Target, a putative tail fiber assembly protein: MEIITAKNVIAYTNQPDALDMEVAFDHLPGQFVTFTARKDDSAEHGRELYVRAMFGEFGEIRTQAQPEYLPSEAEQQRKLDALQAEATLHIAPLQDAKELKLATPQELDKLEALQRYRIALMRLPQSEGWPSSVTWPEMPQ

Starting nanobody, numbered sequentially along its chain: EVQLVESGGGLVQAGESLRLSCAASGSSIADALVGWYRQPPGKQREGVAAIARDNQTAYAESVKGRFAISKANAKNTVYLQMNSLRPEDTAVYYCKVIIDNRDYWGQGTQVTVSS

Co-folded model of the target and the binder:
Amino acid sequence: MEIITAKNVIAYTNQPDALDMEVAFDHLPGQFVTFTARKDDSAEHGRELYVRAMFGEFGEIRTQAQPEYLPSEAEQQRKLDALQAEATLHIAPLQDAKELKLATPQELDKLEALQRYRIALMRLPQSEGWPSSVTWPEMPQ
Amino acid sequence: EVQLVESGGGLVQAGESLRLSCAASGSSIADALVGWYRQPPGKQREGVAAIARDNQTAYAESVKGRFAISKANAKNTVYLQMNSLRPEDTAVYYCKVIIDNRDYWGQGTQVTVSS
Repeated sequence: MEIITAKNVIAYTNQPDALDMEVAFDHLPGQFVTFTARKDDSAEHGRELYVRAMFGEFGEIRTQAQPEYLPSEAEQQRKLDALQAEATLHIAPLQDAKELKLATPQELDKLEALQRYRIALMRLPQSEGWPSSVTWPEMPQ
Repeated sequence: EVQLVESGGGLVQAGESLRLSCAASGSSIADALVGWYRQPPGKQREGVAAIARDNQTAYAESVKGRFAISKANAKNTVYLQMNSLRPEDTAVYYCKVIIDNRDYWGQGTQVTVSS
């Protein structure tokens, strides 16, 4: 996957060290896709795009205030339900292993982490920021 | 008319520092994308450091941690602090500004780093 070019570079005031742009890749001929390039992007092509844009290869960088997007309660509830279902699927076989006294120490540690994660999810609807400003816990690996 | 004048170049020993200045006239750099570029002997011009309107910065990998770009909007001037200079940093250094999708270049200042 090679970068052909980019255009319409924007720095949003609420996104430090990030640039939005439209990028053309060689595997998608004739198509521009929206991309956010970050100064410390985890992907090499993200870091490359950031530097090339900063050196003016894609024209000027416009600065805009990005309107605050506030997700609806229905949207946040759907995301919560999906995360709870996924956690439950991972918990079930670990819980069986524990109940049958077959679980390894590593399986017991993962089970506890997933259970704590699922409890944190359960409490999100009662949190101060629900539904508009939610801090989502990370799923344990 | 936008004009850019670089200064601060010279001959230095490896390991020493220089500070380049790029004074702009004819337009404000506060809203501009500003960069430093260099052309080493016999090579193509390459980007060194850039600073955007919102003060985001970017650097070439070869100069990260050694060079620092900054600007003084009140003086309409951009600086490049070059520390721990190496012979491979020898080049003509140019500043460039992008205003209204137009590129404006300075005439360049020579930096020579001897071993």

All structures and binding outcomes here are computed predictions, with no measurements behind them.

## Step 1: Across three loops

Binder L33 and A52 touch target M54, while binder T57 and N101 hydrogen-bond to target K39 and E60, respectively. What does L33W/A52L/T57N/N101Y do?

Result: Predicted affinity falls sharply, and the binder cannot be placed reliably. The larger side chains may crowd the interface, but no single edit can be blamed.

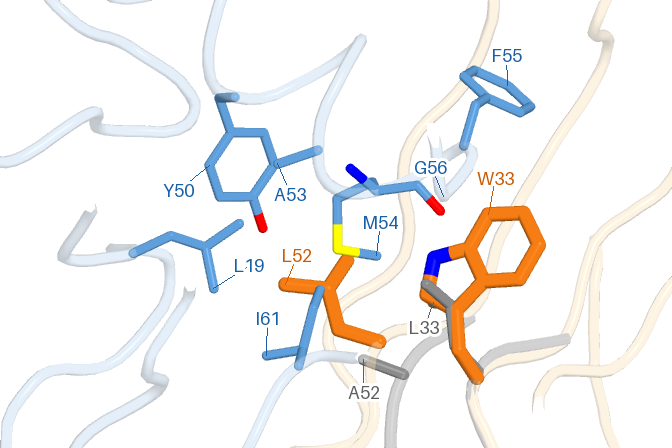
L33W and A52L overlaid on the earlier pose near target M54 and I61, with old side chains gray, new ones orange and target residues blue. Dashes in these pictures mark polar contacts in a single prediction; the text counts only contacts that most of the models share.

## Step 2: Alanine in CDR1

Binder L33 rests against target M54 and I61. How does L33A fare alone?

Result: The variant is a far poorer predicted binder, with an uncertain pose. Alanine probably cannot reach these two hydrophobic side chains.

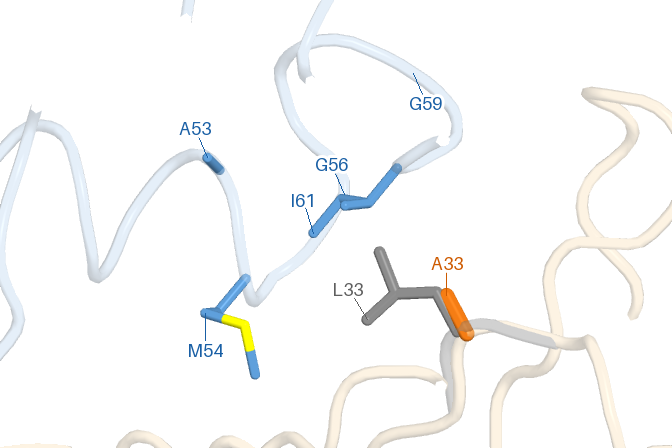
L33A overlaid on the earlier pose near target M54 and I61.

## Step 3: Proline at 57

In CDR2, T57 hydrogen-bonds to target K39 through both backbone and side chain. What follows from T57P?

Result: The predicted effect is strongly negative, and no dependable pose emerges. Proline removes the hydroxyl and constrains the backbone, either of which could disrupt those bonds.

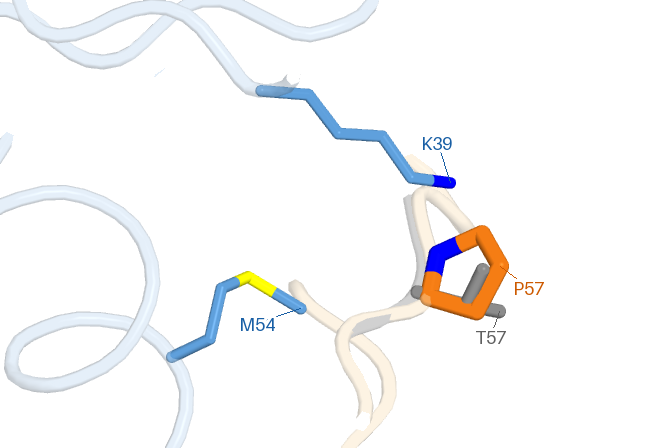
T57P overlaid on the earlier pose near target K39 and M54.

## Step 4: Four polar residues

Binder R53 grazes target T63, and binder Q56 hydrogen-bonds to target D17, A18 and Y50. In CDR3, D100 and N101 bond to target E60. What does R53G/Q56I/D100G/N101R do?

Result: Predicted affinity falls steeply. Without a trustworthy pose, the contacts cannot show which edit matters.

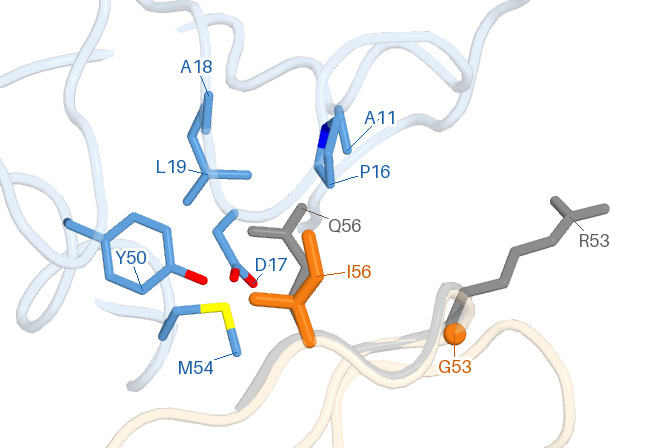
Q56I and R53G overlaid on the earlier pose near target A11, D17 and Y50.

## Step 5: Size and charge

Binder D54 skims target A11, while binder T57, A58 and D100 contact target K39, M54 and E60, respectively. How does D54E/T57S/A58K/D100N compare?

Result: It is a much poorer predicted binder, with no settled placement. Lysine at 58 is the most drastic change and may not fit, though it is not tested alone.

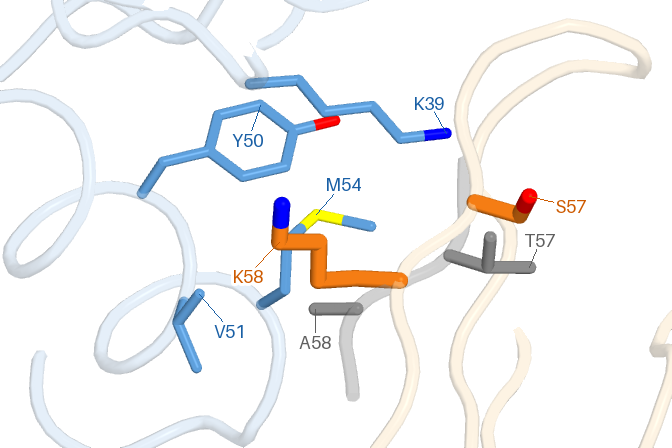
A58K and T57S near target K39, Y50 and M54.

## Step 6: A ring at 51

I51 in CDR2 makes only glancing contact with target M54. What happens with I51F?

Result: Predicted affinity falls, and the pose is uncertain. So light a contact does not explain this; the ring may disturb the nanobody's own packing.

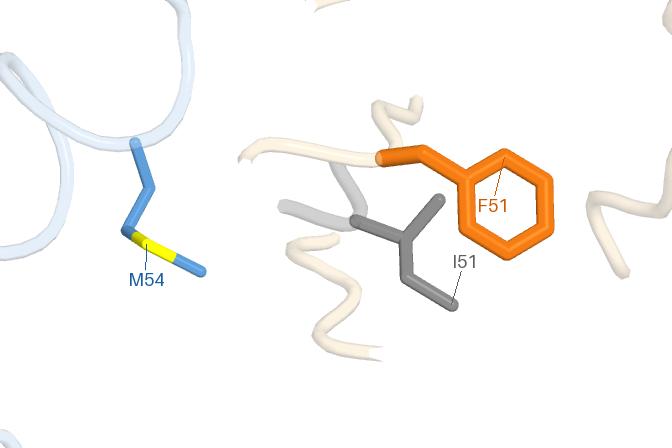
I51F near target M54.

## Step 7: Proline at 58

A58 in CDR2 sits against target M54. What is the effect of A58P?

Result: The predicted effect is strongly negative, leaving no reliable complex. Proline may distort the backbone beside binder T57.

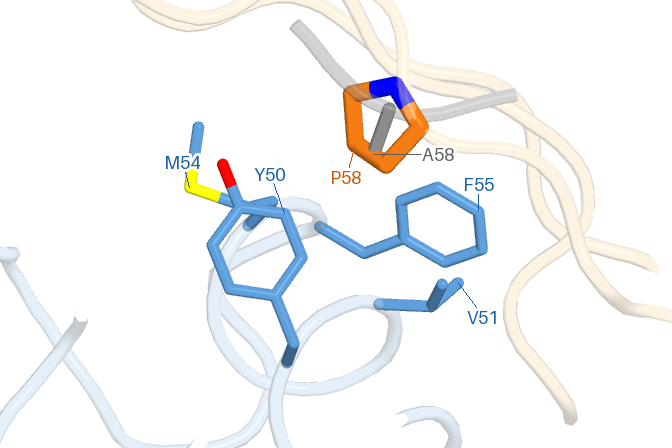
A58P near target Y50, M54 and F55.

## Step 8: CDR2 and CDR3

The starting design is still the running best. Its A52 and Q56 touch target M54, its N55 has no steady partner, and its D100 lies near the like charge of target E60. What does A52V/N55D/Q56V/D100G do?

Result: Predicted affinity rises, and all four edits enter the running best. Binder V52 reaches target I61 as well as M54. Binder V56 loses the glutamine's hydrogen bonds but still meets target Y50 and M54, while binder D55 brushes target T13, P16 and D17. Binder G100 keeps the backbone bond to target E60.

Elsewhere, binder R53 and T57 gain hydrogen bonds to target A11 and Y50, respectively. Added hydrophobic contact and less charge repulsion are plausible causes, but their shares cannot be separated.

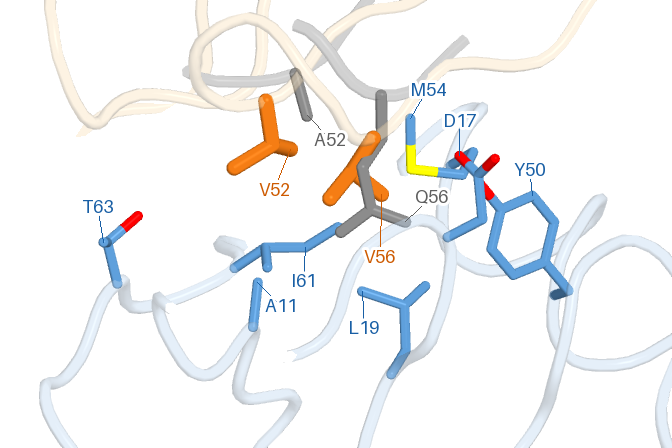
Q56V and A52V near target Y50, M54 and I61.

## Step 9: Leucine at 53

R53 in CDR2 now hydrogen-bonds to the backbone of target A11 and Y12 and lies against target T13 and T63. How does R53L fare?

Result: It is a better predicted binder and becomes the running best. Binder L53 nestles against target A11, T13 and T63. Binder D55 and V56 gain contact with target P16, though V56 leaves target Y50. The methyl groups of alanine and threonine may suit leucine well enough to outweigh the lost bonds.

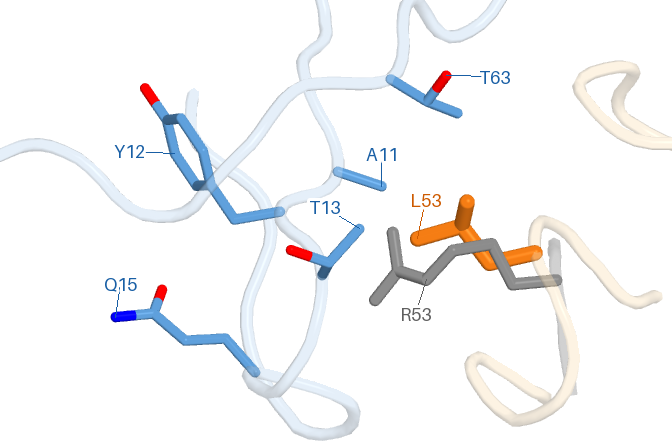
R53L near target A11, T13 and T63.

## Step 10: An isomer at 98

I98 in CDR3 lies along target G56, G59 and E60. What does I98L do?

Result: Predicted affinity is about the same, so the edit is not kept. Binder L98 touches target G59 and E60 but not G56, and binder A58 gains target Y50. This surface appears to accept either shape.

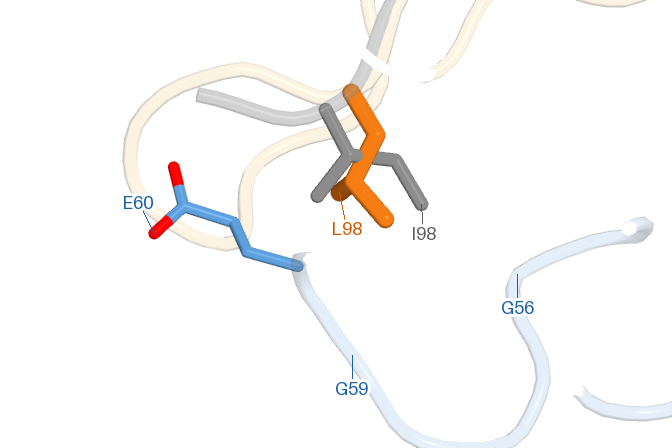
I98L near target G56, G59 and E60.

## Step 11: An acid at 59

Y59 in CDR2 only brushes target F55. What follows from Y59D?

Result: The predicted effect is roughly neutral, and the running best stands. Binder D59 also brushes target F55, while binder V56 trades target P16 for Y50. Position 59 probably contributes little.

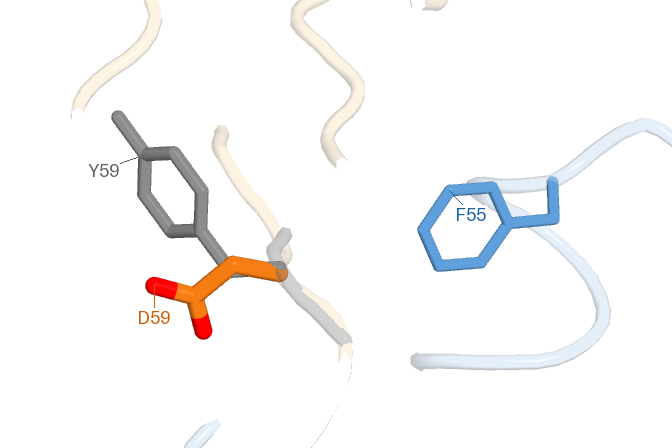
Y59D near target F55.

## Step 12: Glutamates and tyrosines

Binder L33 and A50 contact target M54, binder L53 meets target A11, T13 and T63, and binder G100 bonds to target E60. How does L33E/A50E/L53Y/G100Y compare?

Result: Predicted affinity falls sharply, and the binder takes a different pose. Its E33 forms a salt bridge with target K79, which binder E50 also touches. Binder Y53 meets target L83 and M139, and binder Y100 has no steady partner. Burying two charges at the original hydrophobic patch would likely be costly.

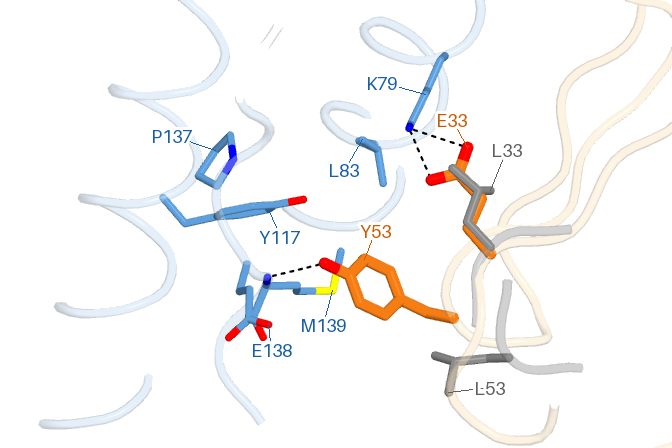
L53Y and L33E near target K79, L83 and M139, with the old binder overlaid on the new pose.

## Step 13: Along CDR2

Binder A50 and V52 press against target M54, binder L53 meets target A11, T13 and T63, and binder Y59 grazes target F55. What does A50G/V52A/L53Y/Y59E do?

Result: This is a far poorer predicted binder, and its pose shifts. Binder G50 and E59 make only faint contacts, A52 keeps just target M54, and binder Y53 just target T63. Binder L33 loses target M54, and binder T57 loses its side-chain bond to target K39. Thinner hydrophobic packing is a likely contributor.

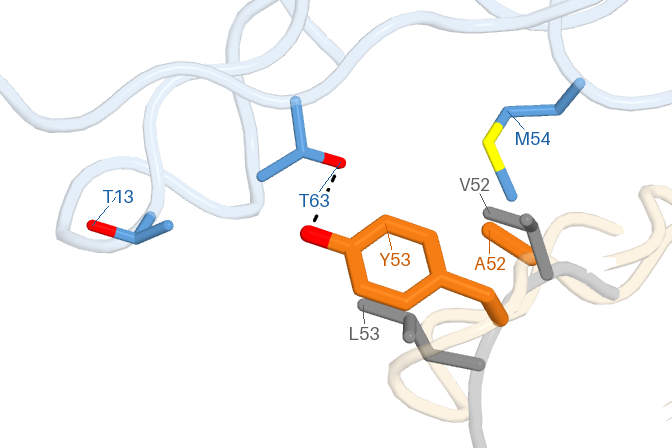
L53Y and V52A near target T13, M54 and T63, with the old binder overlaid on the new pose.

## Step 14: Leucine at 58

Binder A58 still touches the hydrophobic target M54. What happens with A58L?

Result: The predicted effect is strongly negative, and the placement is unreliable. Together with the proline and lysine variants, this suggests a tight space suited to alanine.

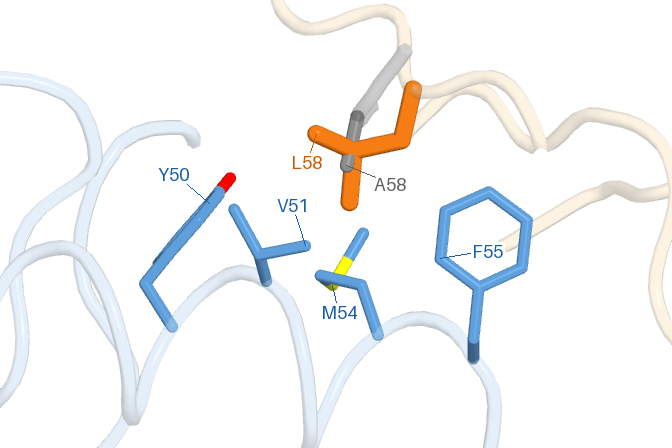
A58L near target Y50, V51 and M54.

## Step 15: An amide at 33

Binder L33 contacts target M54 and I61. How does the similarly sized L33N fare?

Result: Predicted affinity falls steeply, with no well-defined pose. Since alanine also fares badly, this position seems to need both leucine's reach and its nonpolar character.

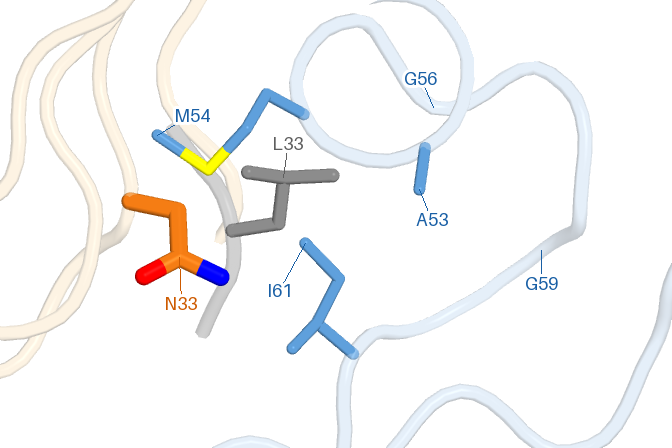
L33N near target M54 and I61.

## Step 16: Leucine at 101

In the running best, N101 of CDR3 only skims target G59 and E60. What does N101L do?

Result: Predicted affinity is essentially unchanged, and N101 stays. The leucine finds no steady target contact, so this side chain probably matters little.

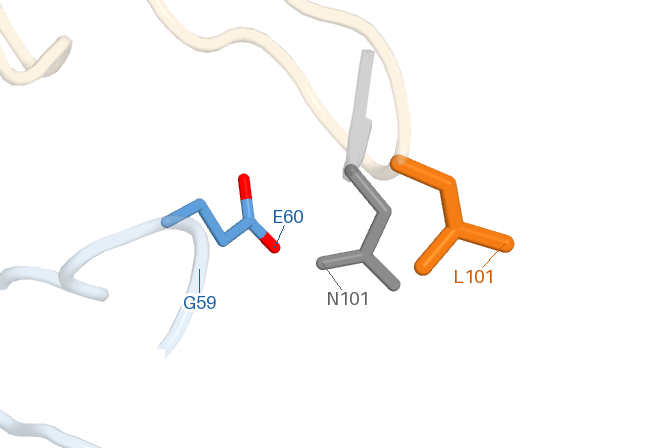
N101L near target G59 and E60.

## Step 17: Proline at 54

D54 in CDR2 now has no steady contact with the target. What follows from D54P?

Result: The predicted effect is positive, and the edit joins the running best. The proline has no steady partner either, but binder D55 gains a backbone-to-backbone hydrogen bond with target D17. Binder D31 meets target T63, and binder V56 moves from target P16 to Y50. Proline may help indirectly by holding the loop in a suitable shape.

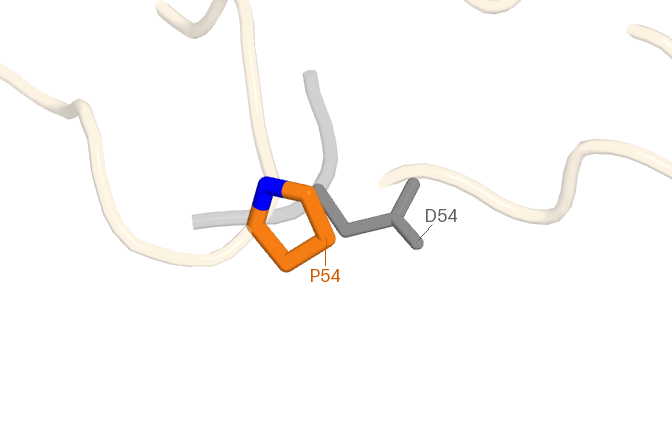
D54P, with no target residue near enough to be drawn.

## Step 18: Four side chains

Binder A50 and A58 touch target M54, binder T57 bonds to target D17, K39 and Y50, and binder I98 lies along target G56, G59 and E60. How does A50Y/T57L/A58I/I98K compare?

Result: It is a much poorer predicted binder, in a different pose. Binder Y50 meets target V51, R52, F55 and E57, and binder I58 moves to target R47 and E48. Binder K98 reaches target M54 and F55, while binder L57 has no steady partner. Added bulk and the lost hydroxyl may together disfavor the earlier fit.

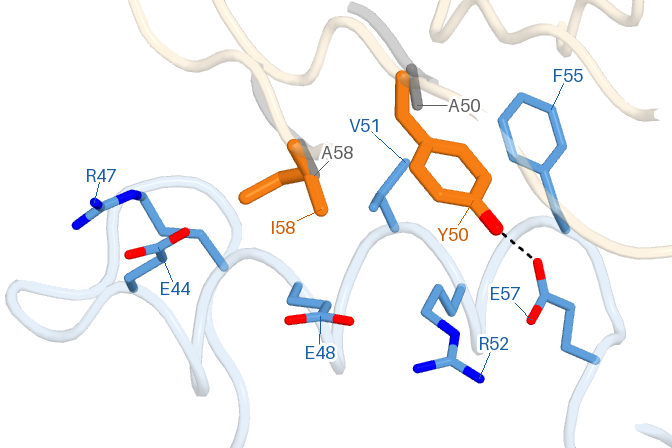
A50Y and A58I near target R47, R52 and F55, with the old binder overlaid on the new pose.

## The overall best

The design from step 17 carries A52V/R53L/D54P/N55D/Q56V/D100G. It is a far better predicted binder than the start, and its interface is modelled with confidence.

Final sequence: EVQLVESGGGLVQAGESLRLSCAASGSSIADALVGWYRQPPGKQREGVAAIVLPDVTAYAESVKGRFAISKANAKNTVYLQMNSLRPEDTAVYYCKVIIGNRDYWGQGTQVTVSS

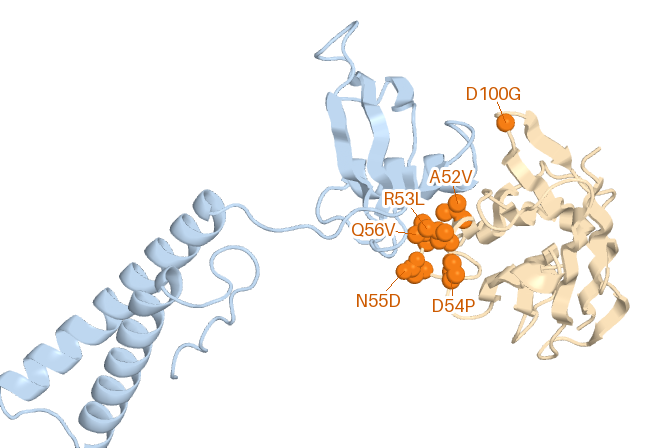
The final complex, with the target pale blue, the binder pale orange and side chains that differ from the start as orange spheres.

## What this target wants

The predictions favor a closely fitted hydrophobic surface around target M54, F55 and I61. The binder supplies it with leucine at 33, valines at 52 and 56, and alanines at 50 and 58, while its framework Y37 touches target F55 and bonds to its backbone. Of these positions, only 33 and 58 are tested by single edits.

Around that core, they favor binder T57 for hydrogen bonds to target K39, D17 and Y50, binder L53 against target A11, T13 and T63, and proline at binder 54, probably for loop shape. Binder D55 and G100 make backbone bonds to target D17 and E60, though their benefit is seen only within a group of edits. Binder positions 59, 98 and 101 tolerate the single edits tried.

On the binder, the predictions argue against small or polar residues at 33, a bulky ring at 51, proline at 57 or 58, and larger side chains at 58. Less certainly, they also disfavor charge or bulk at 50 and an acidic side chain beside target E60.